Replacements in an antibody Fv designed against a DUF2635 domain-containing protein

The target was a DUF2635 domain-containing protein, with this sequence: MLVKAAPNIKFPREDKPRNYIEQEPVDVPESAYYHRALLDGDLVPADAVTQAAPAPTAPSAPKPKADTASQASAD

The starting Fv, numbered sequentially along each chain, was: VH: EVQLVESGGGLVQPKGSLKLSCAASGFTFSDYLMNWVRQAPGKGLEWVARIVLKSNNYATYYADSVKDRFTISRDDSQSMLYLQMNNLKTEDTAMYYCVRRGDGTEDTISEGPFEYWGQGTLVTVSA VL: DIQMTQSTSSLSASLGDRVTISCRASQDINDFLNWYQQKPDGTVKVLIYYADNLQSGVPSRFSGSGSGTDYSLTISNLEQEDIATYFCQQTYLDPLTFGGGTKLEIK

Here is the predicted structure of the unmutated complex.
Amino acid sequence: MLVKAAPNIKFPREDKPRNYIEQEPVDVPESAYYHRALLDGDLVPADAVTQAAPAPTAPSAPKPKADTASQASAD
Amino acid sequence: EVQLVESGGGLVQPKGSLKLSCAASGFTFSDYLMNWVRQAPGKGLEWVARIVLKSNNYATYYADSVKDRFTISRDDSQSMLYLQMNNLKTEDTAMYYCVRRGDGTEDTISEGPFEYWGQGTLVTVSA
Amino acid sequence: DIQMTQSTSSLSASLGDRVTISCRASQDINDFLNWYQQKPDGTVKVLIYYADNLQSGVPSRFSGSGSGTDYSLTISNLEQEDIATYFCQQTYLDPLTFGGGTKLEIK
Repeated sequence: MLVKAAPNIKFPREDKPRNYIEQEPVDVPESAYYHRALLDGDLVPADAVTQAAPAPTAPSAPKPKADTASQASAD
Repeated sequence: EVQLVESGGGLVQPKGSLKLSCAASGFTFSDYLMNWVRQAPGKGLEWVARIVLKSNNYATYYADSVKDRFTISRDDSQSMLYLQMNNLKTEDTAMYYCVRRGDGTEDTISEGPFEYWGQGTLVTVSA
Repeated sequence: DIQMTQSTSSLSASLGDRVTISCRASQDINDFLNWYQQKPDGTVKVLIYYADNLQSGVPSRFSGSGSGTDYSLTISNLEQEDIATYFCQQTYLDPLTFGGGTKLEIK
């Protein structure tokens, strides 16, 4: 299944824990490890996010503020 | 400074109910998954429940030992976490902790440790 | 469920000693392991995350090691403040599970 990390998250790979999934989509096995990450919101389906090769890499997500707020995640 | 303050513990009879609260401050509460962890007297730690963010529809997860009896919930506008405990058993006697993960900046690992713990609130279930 | 076993439930050592606390998982947990310190007053702090990463603000006399199913916490040069119970925790799969704890006393 094709996934990427939620914004501002580095998510460890199951098979190589010091390698992270970030904003580039990665094909991963359908495992309990990755399924939990999807349910918790740490990973998102890459095919369910804005199409594609999205022309604009511009963050239209309103991120007016860098913040001390941390990311949302399950443990 | 991150602070978590639990309240609502006390003495309750078996099959009774109790609602725990956790007041959060020093961070943007709505950005974080929240957990309950408990410790029976003289025993180890047990994860109890987790609630995710509004963006994931506030989904909830429970340990098998408490499933269908406990309900975790949150009020993001008041920065409050709750644990409703129903049909209590003597085995539920424990110190209950409100916990949050650490948020290491860009080096964040989503399976990061429980970095922030409240002081705990004691629940005693006794006939 | 992944069971976490700390075979030593209590340990007594002298100031200045080096001690090692063991933790074993019932299956490979791929370094998804944390160590916590619980002081006698009940306060809990993280020491080590991801098997061998020292948490910020934790003294360097604490270190973690291991892989697969077998992990260790080492405390060098014991100090009085190290009187505590130490727990390992796996975060590989739900439910998240802790070891039974190792209580450290200094004689």

All structures and binding effects described here were predicted by computation, and none was measured experimentally.

The heavy-chain L33S mutant had lower predicted target affinity than the starting design. Leu33 in CDR-H1 had rested against target Asp40, whereas the smaller serine made no lasting contact. The pose shifted, and new hydrogen bonds to the backbone of target Lys10 and Leu39 apparently did not compensate. Leucine was retained.

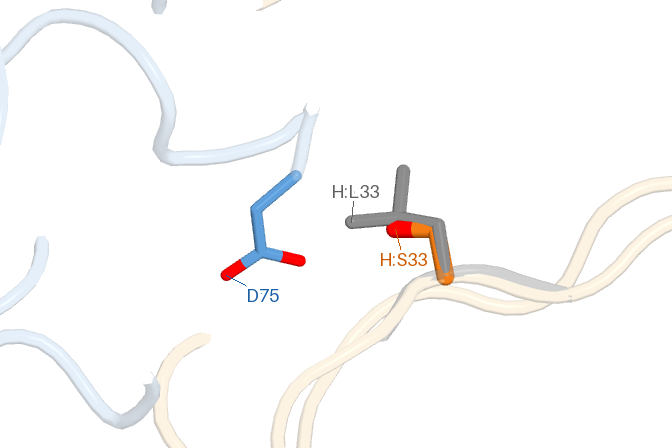
Heavy-chain L33S with target Asp75, showing the old side chain in gray, the new one in orange and the target in blue. Each close-up shows one of several predicted models, with close polar atoms joined by dashes; a bond that most other predictions lack is treated as absent in the text.

Binding was examined for heavy-chain Y32V with light-chain D52W, and the prediction was a gain over the starting design. Heavy-chain position 32 had no stable target contact either way. In CDR-L2, the salt bridge from Asp52 to target Arg18 gave way to tryptophan packing, and the pose moved. An indole suits arginine's flat, charged end, although the two replacements were not tested separately. This mutant became the working design.

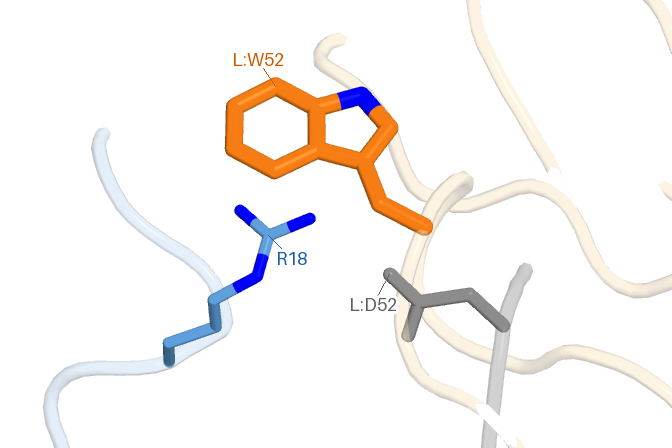
Light-chain D52W with target Arg18.

Modeling suggested that, upon light-chain D31W and A51R, the binder lost much of its affinity. Light-chain Asp31 had formed a salt bridge with target Arg18, which Ala51 only grazed. The mutant could not be placed reliably on the target. Removing an acid and adding a base beside an arginine may have been unfavorable, as may the extra bulk.

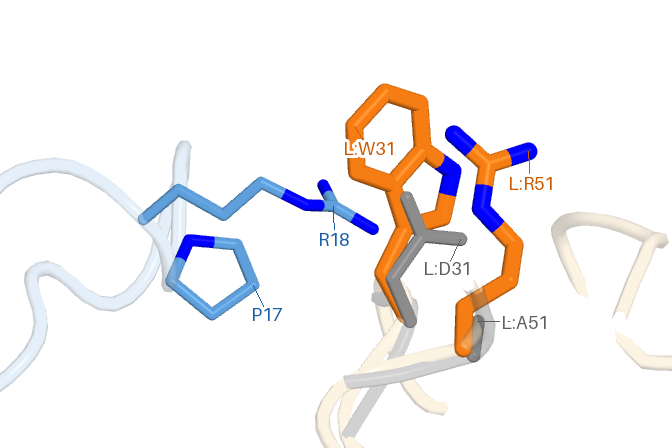
Light-chain D31W and A51R on the earlier pose, with target Pro17 and Arg18.

For light-chain Y92N, predicted affinity was far lower than that of the working design. Tyr92 in CDR-L3 had hydrogen-bonded to target Glu14 and lain against both Glu14 and Tyr33. No dependable complex emerged with asparagine, which can donate a hydrogen bond but probably lacked the reach and flat surface of the ring.

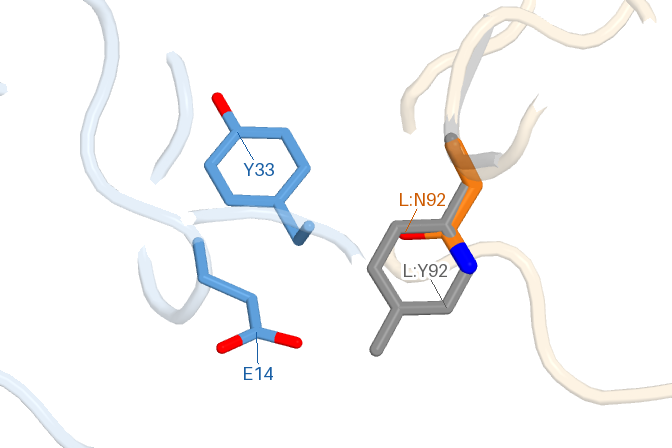
Light-chain Y92N on the earlier pose, with target Glu14 and Tyr33.

Heavy-chain T108V with light-chain Y92K gave a predicted loss in binding relative to the working design. Heavy-chain Val108 kept the backbone hydrogen bond to target Lys10 and added packing on Asn8 and Ile9. Light-chain Lys92 still touched target Glu14 and made a backbone hydrogen bond to Arg36, but the Glu14 hydrogen bond and Tyr33 packing disappeared. Heavy-chain Glu111 also approached the like charge of target Asp40. Loss of the ring was a plausible cause, though not an isolated one.

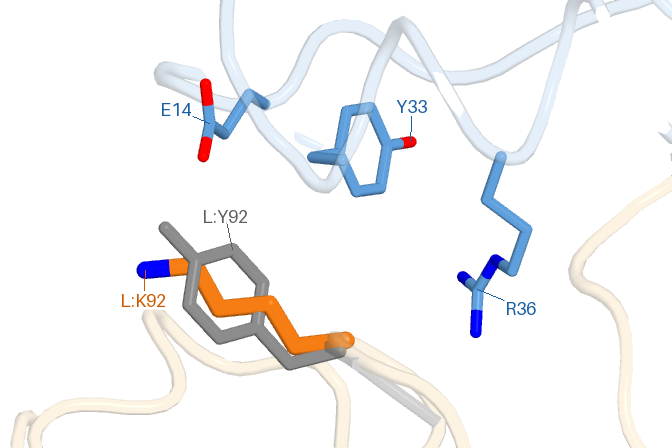
Light-chain Y92K with target Glu14, Tyr33 and Arg36.

With heavy-chain P113F and light-chain N53T, modeling indicated that the binder gained affinity. Heavy-chain position 113 made no persistent target contact before or after, and light-chain Thr53 merely brushed target Arg18, to which asparagine had hydrogen-bonded. Light-chain Asp31 gained packing on target Pro17, while heavy-chain Glu111 left target Phe11 and Pro12. These contacts did not explain the improvement. Both replacements entered the working design.

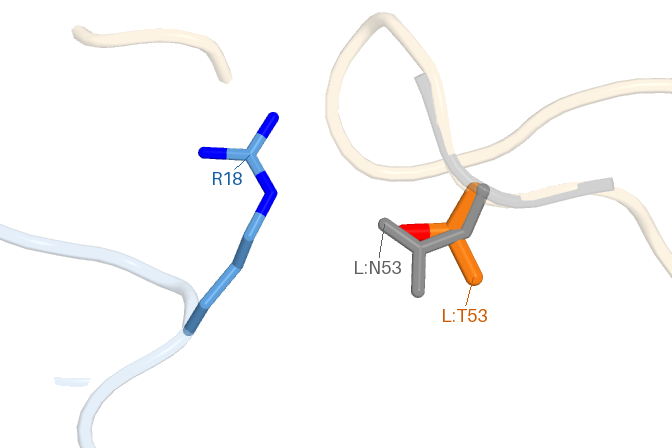
Light-chain N53T with target Arg18.

The heavy-chain R50D and R101N mutant had far lower predicted affinity than the working design. Heavy-chain Arg50 and Arg101 had formed salt bridges with target Asp40 and Asp42, respectively, and no credible pose was found without them. This acidic patch probably needed positive partners, and an aspartate at position 50 would be expected to repel it.

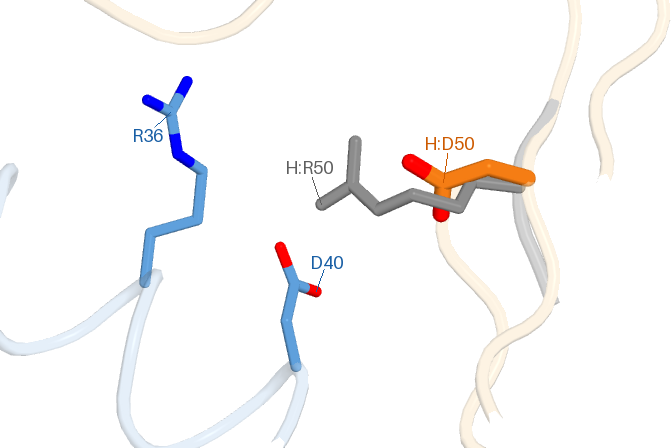
Heavy-chain R50D on the earlier pose, with target Arg36 and Asp40.

For heavy-chain N56P with light-chain F32L, the computed result was a large loss of binding. Proline gave up the glancing contacts of heavy-chain Asn56 with target Leu38 through Gly41. Light-chain Leu32 kept the packing of phenylalanine on target Pro12, Pro17 and Tyr33 but no longer reached Glu14. In the altered pose, heavy-chain Tyr61 left target Leu39 and light-chain Tyr50 left target Pro17. Either the smaller side chain or a proline-constrained CDR-H2 could have been responsible.

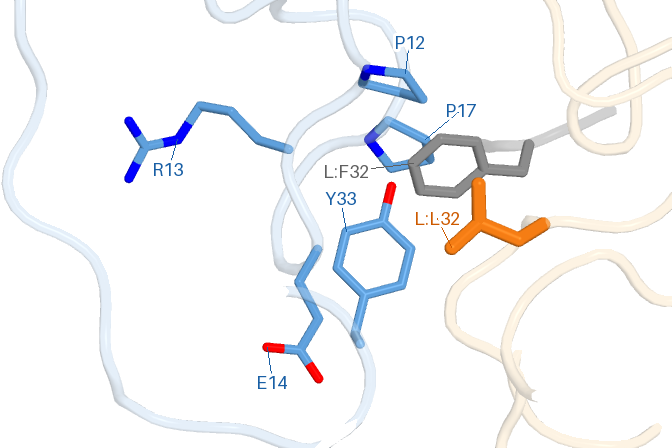
Light-chain F32L with target Pro12, Arg13, Glu14, Pro17 and Tyr33.

Modeling suggested that, upon heavy-chain G112L, the binder gained a great deal of affinity. Gly112 in CDR-H3 had made no sustained contact, whereas leucine packed against target Phe11 and Tyr33, presumably burying nonpolar surface that glycine had left unused. The pose adjusted, bringing heavy-chain Thr108 onto target Ile9 and heavy-chain Glu111 onto target Tyr20, while heavy-chain Tyr61 lost its packing on target Leu39. This mutant became the working design.

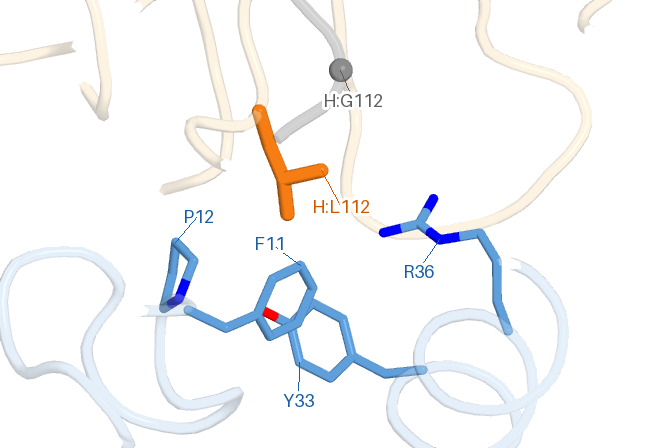
Heavy-chain G112L with target Phe11, Pro12, Tyr33 and Arg36.

Light-chain L93M had a predicted affinity similar to that of the working design. Leu93 had lain against target Ala32 and Tyr33, while methionine only skimmed Arg36. The neighboring light-chain Tyr92 and Asp94 lost a backbone hydrogen bond and packing, respectively, with target Arg36. The contacts did not explain this tolerance, and leucine was kept.

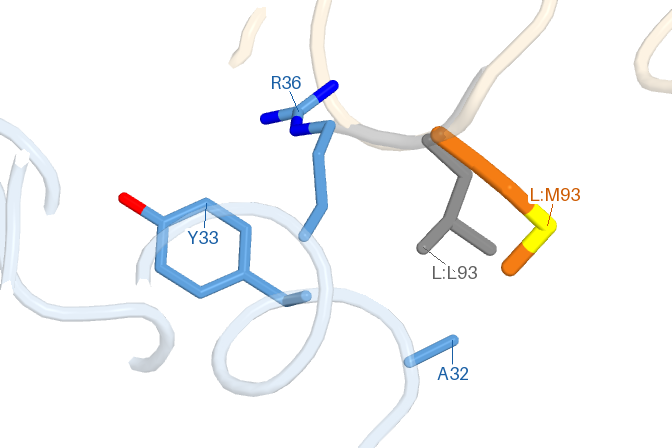
Light-chain L93M with target Ala32, Tyr33 and Arg36.

Binding was examined for heavy-chain L33K with L112Q, and the prediction was a large loss. Heavy-chain Lys33 preserved the packing on target Asp40 and added salt bridges to Asp40 and Asp42. Heavy-chain Gln112, however, made only marginal contact with target Phe11, Pro12 and Arg36, and the packing on Phe11 and Tyr33 was gone. A polar amide at this aromatic site may have cost more than the new charge pairs supplied, but neither replacement was tested alone.

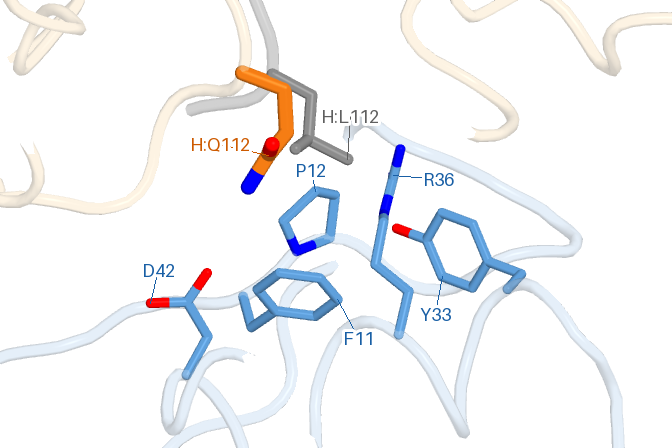
Heavy-chain L112Q with target Phe11, Pro12, Tyr33, Arg36 and Asp42.

Upon light-chain D31I, the modeled binder lost affinity. Isoleucine packed on target Pro17 just as aspartate had, but the pose changed and CDR-H3 lost packing on target Ile9 and Tyr20 and a hydrogen bond to the Lys10 backbone. The penalty may therefore have been indirect, or may have reflected the removal of negative charge near target Arg18.

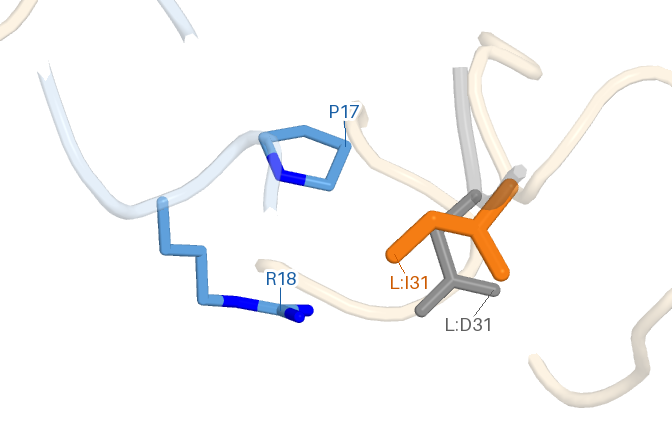
Light-chain D31I with target Pro17 and Arg18.

The light-chain Y92H mutant was similar to the working design in predicted affinity. Despite a shift in pose, histidine reproduced the hydrogen bond to target Glu14, the packing on Glu14 and Tyr33, and the backbone hydrogen bond to Arg36. Together with the asparagine and lysine mutants, this suggested a preference for a hydrogen-bonding aromatic ring. Tyrosine remained in place.

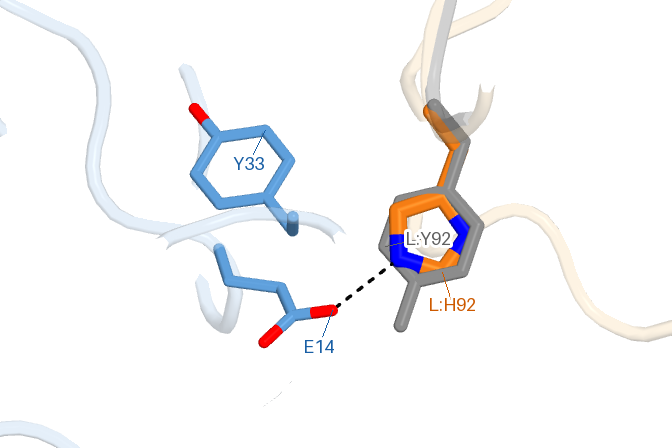
Light-chain Y92H with target Glu14 and Tyr33.

For heavy-chain N56K, the computed binding result was parity with the working design. Where asparagine had made only light contact, lysine hydrogen-bonded to the backbone of target Leu38 and lay against Leu39 and Gly41. As the pose moved, heavy-chain Thr108 lost its packing on target Ile9, perhaps offsetting the gain. The replacement was not adopted.

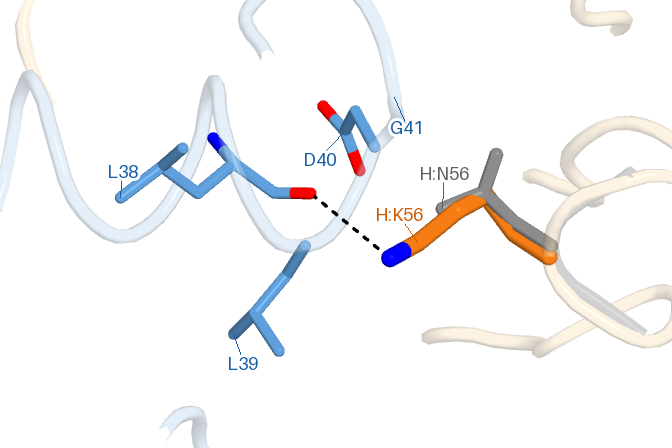
Heavy-chain N56K with target Leu38, Leu39, Asp40 and Gly41.

Modeling suggested that, upon light-chain A51Y and T53S, the binder retained its affinity. Tyrosine at position 51 hardly engaged target Arg18, like alanine before it. Serine preserved the hydrogen bond that light-chain Thr53 made to target Arg18 in the current pose, consistent with their shared hydroxyl. CDR-H3 traded some contacts for others around target Ile9, Lys10 and Tyr20. The working design was unchanged.

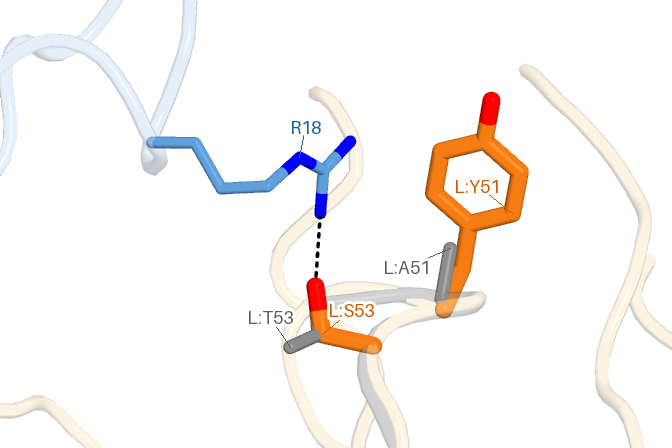
Light-chain A51Y and T53S with target Arg18.

Heavy-chain L112F with light-chain F32V had far lower predicted affinity than the working design. Heavy-chain Phe112 lay against target Arg36 instead of Phe11 and Tyr33. Light-chain Val32 scarcely reached target Tyr33 and abandoned Pro12, Glu14 and Pro17. Both nonpolar contact sites were disturbed in the shifted pose, suggesting that shape mattered as well as hydrophobicity, though the loss could not be apportioned.

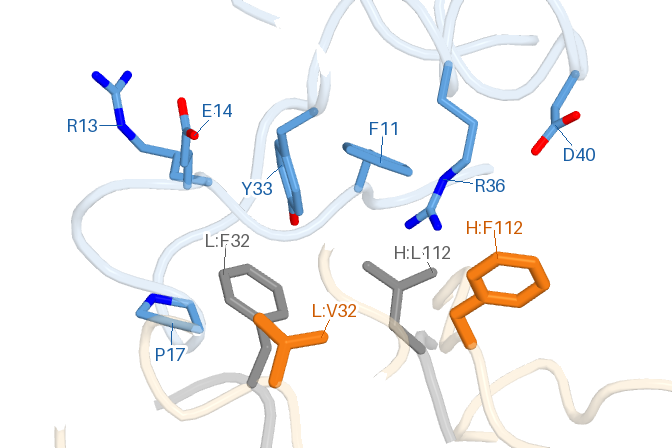
Heavy-chain L112F and light-chain F32V with target Phe11, Arg13, Glu14, Pro17, Tyr33, Arg36 and Asp40.

Binding was examined for heavy-chain V52Y, and the prediction was a large loss relative to the working design. Tyrosine kept the packing of valine on target Asp40, hydrogen-bonded to it and reached Leu39. However, the pose moved and heavy-chain Arg50 lost its salt bridge to target Asp40, which paired with heavy-chain Arg101 instead. CDR-H3 also lost packing on target Ile9. The larger ring probably displaced a better arrangement, and valine was kept.

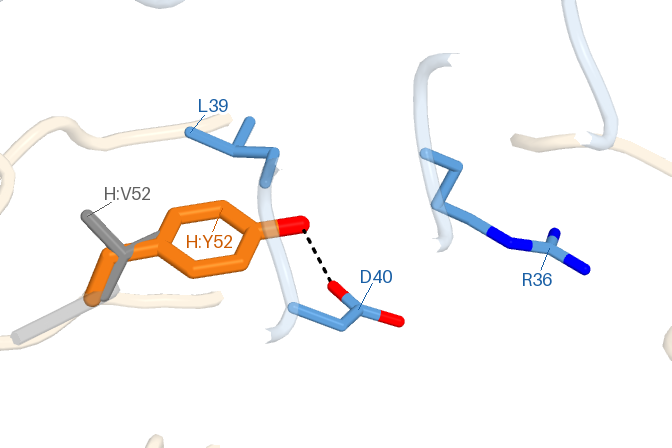
Heavy-chain V52Y with target Arg36, Leu39 and Asp40.

The best design overall carried heavy-chain Y32V, G112L and P113F and light-chain D52W and N53T. Its interface was modeled with confidence, and it was predicted to bind far better than the starting design.

Its sequence was: VH: EVQLVESGGGLVQPKGSLKLSCAASGFTFSDVLMNWVRQAPGKGLEWVARIVLKSNNYATYYADSVKDRFTISRDDSQSMLYLQMNNLKTEDTAMYYCVRRGDGTEDTISELFFEYWGQGTLVTVSA VL: DIQMTQSTSSLSASLGDRVTISCRASQDINDFLNWYQQKPDGTVKVLIYYAWTLQSGVPSRFSGSGSGTDYSLTISNLEQEDIATYFCQQTYLDPLTFGGGTKLEIK

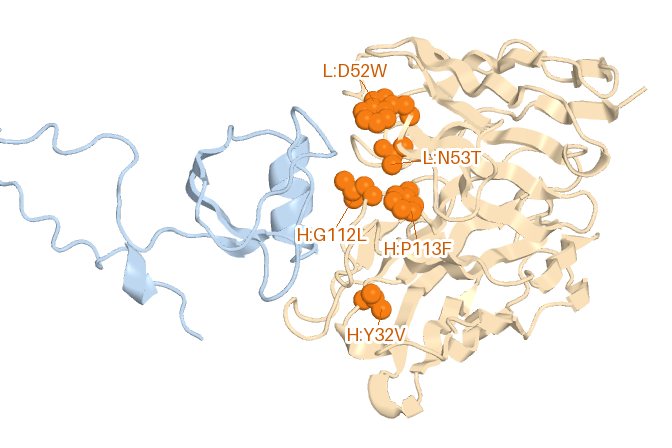
The final complex, with the target in pale blue, the binder in pale orange and side chains differing from the start as orange spheres.

The predictions favored a binder that covered the target's nonpolar surface with closely fitting side chains: leucine at heavy-chain 112 against target Phe11 and Tyr33, and phenylalanine at light-chain 32 against target Pro12, Glu14, Pro17 and Tyr33. Light-chain 92 was best served by tyrosine or histidine, able both to pack and to hydrogen-bond to target Glu14. Target Asp40 and Asp42 were met by arginines at heavy-chain 50 and 101, with leucine at 33 and a compact valine at 52 alongside. Around target Pro17 and Arg18, the favored combination was light-chain Asp31, Trp52 and a small hydroxyl residue at 53.

The predictions argued against shrinking heavy-chain 33, enlarging heavy-chain 52, removing the ring at light-chain 92 or putting a hydrophobic residue at light-chain 31. Paired replacements also cautioned against removing the heavy-chain arginines, shrinking light-chain 32, or placing a polar or aromatic side chain at heavy-chain 112. Added contacts brought no predicted benefit in several mutants that disturbed established ones.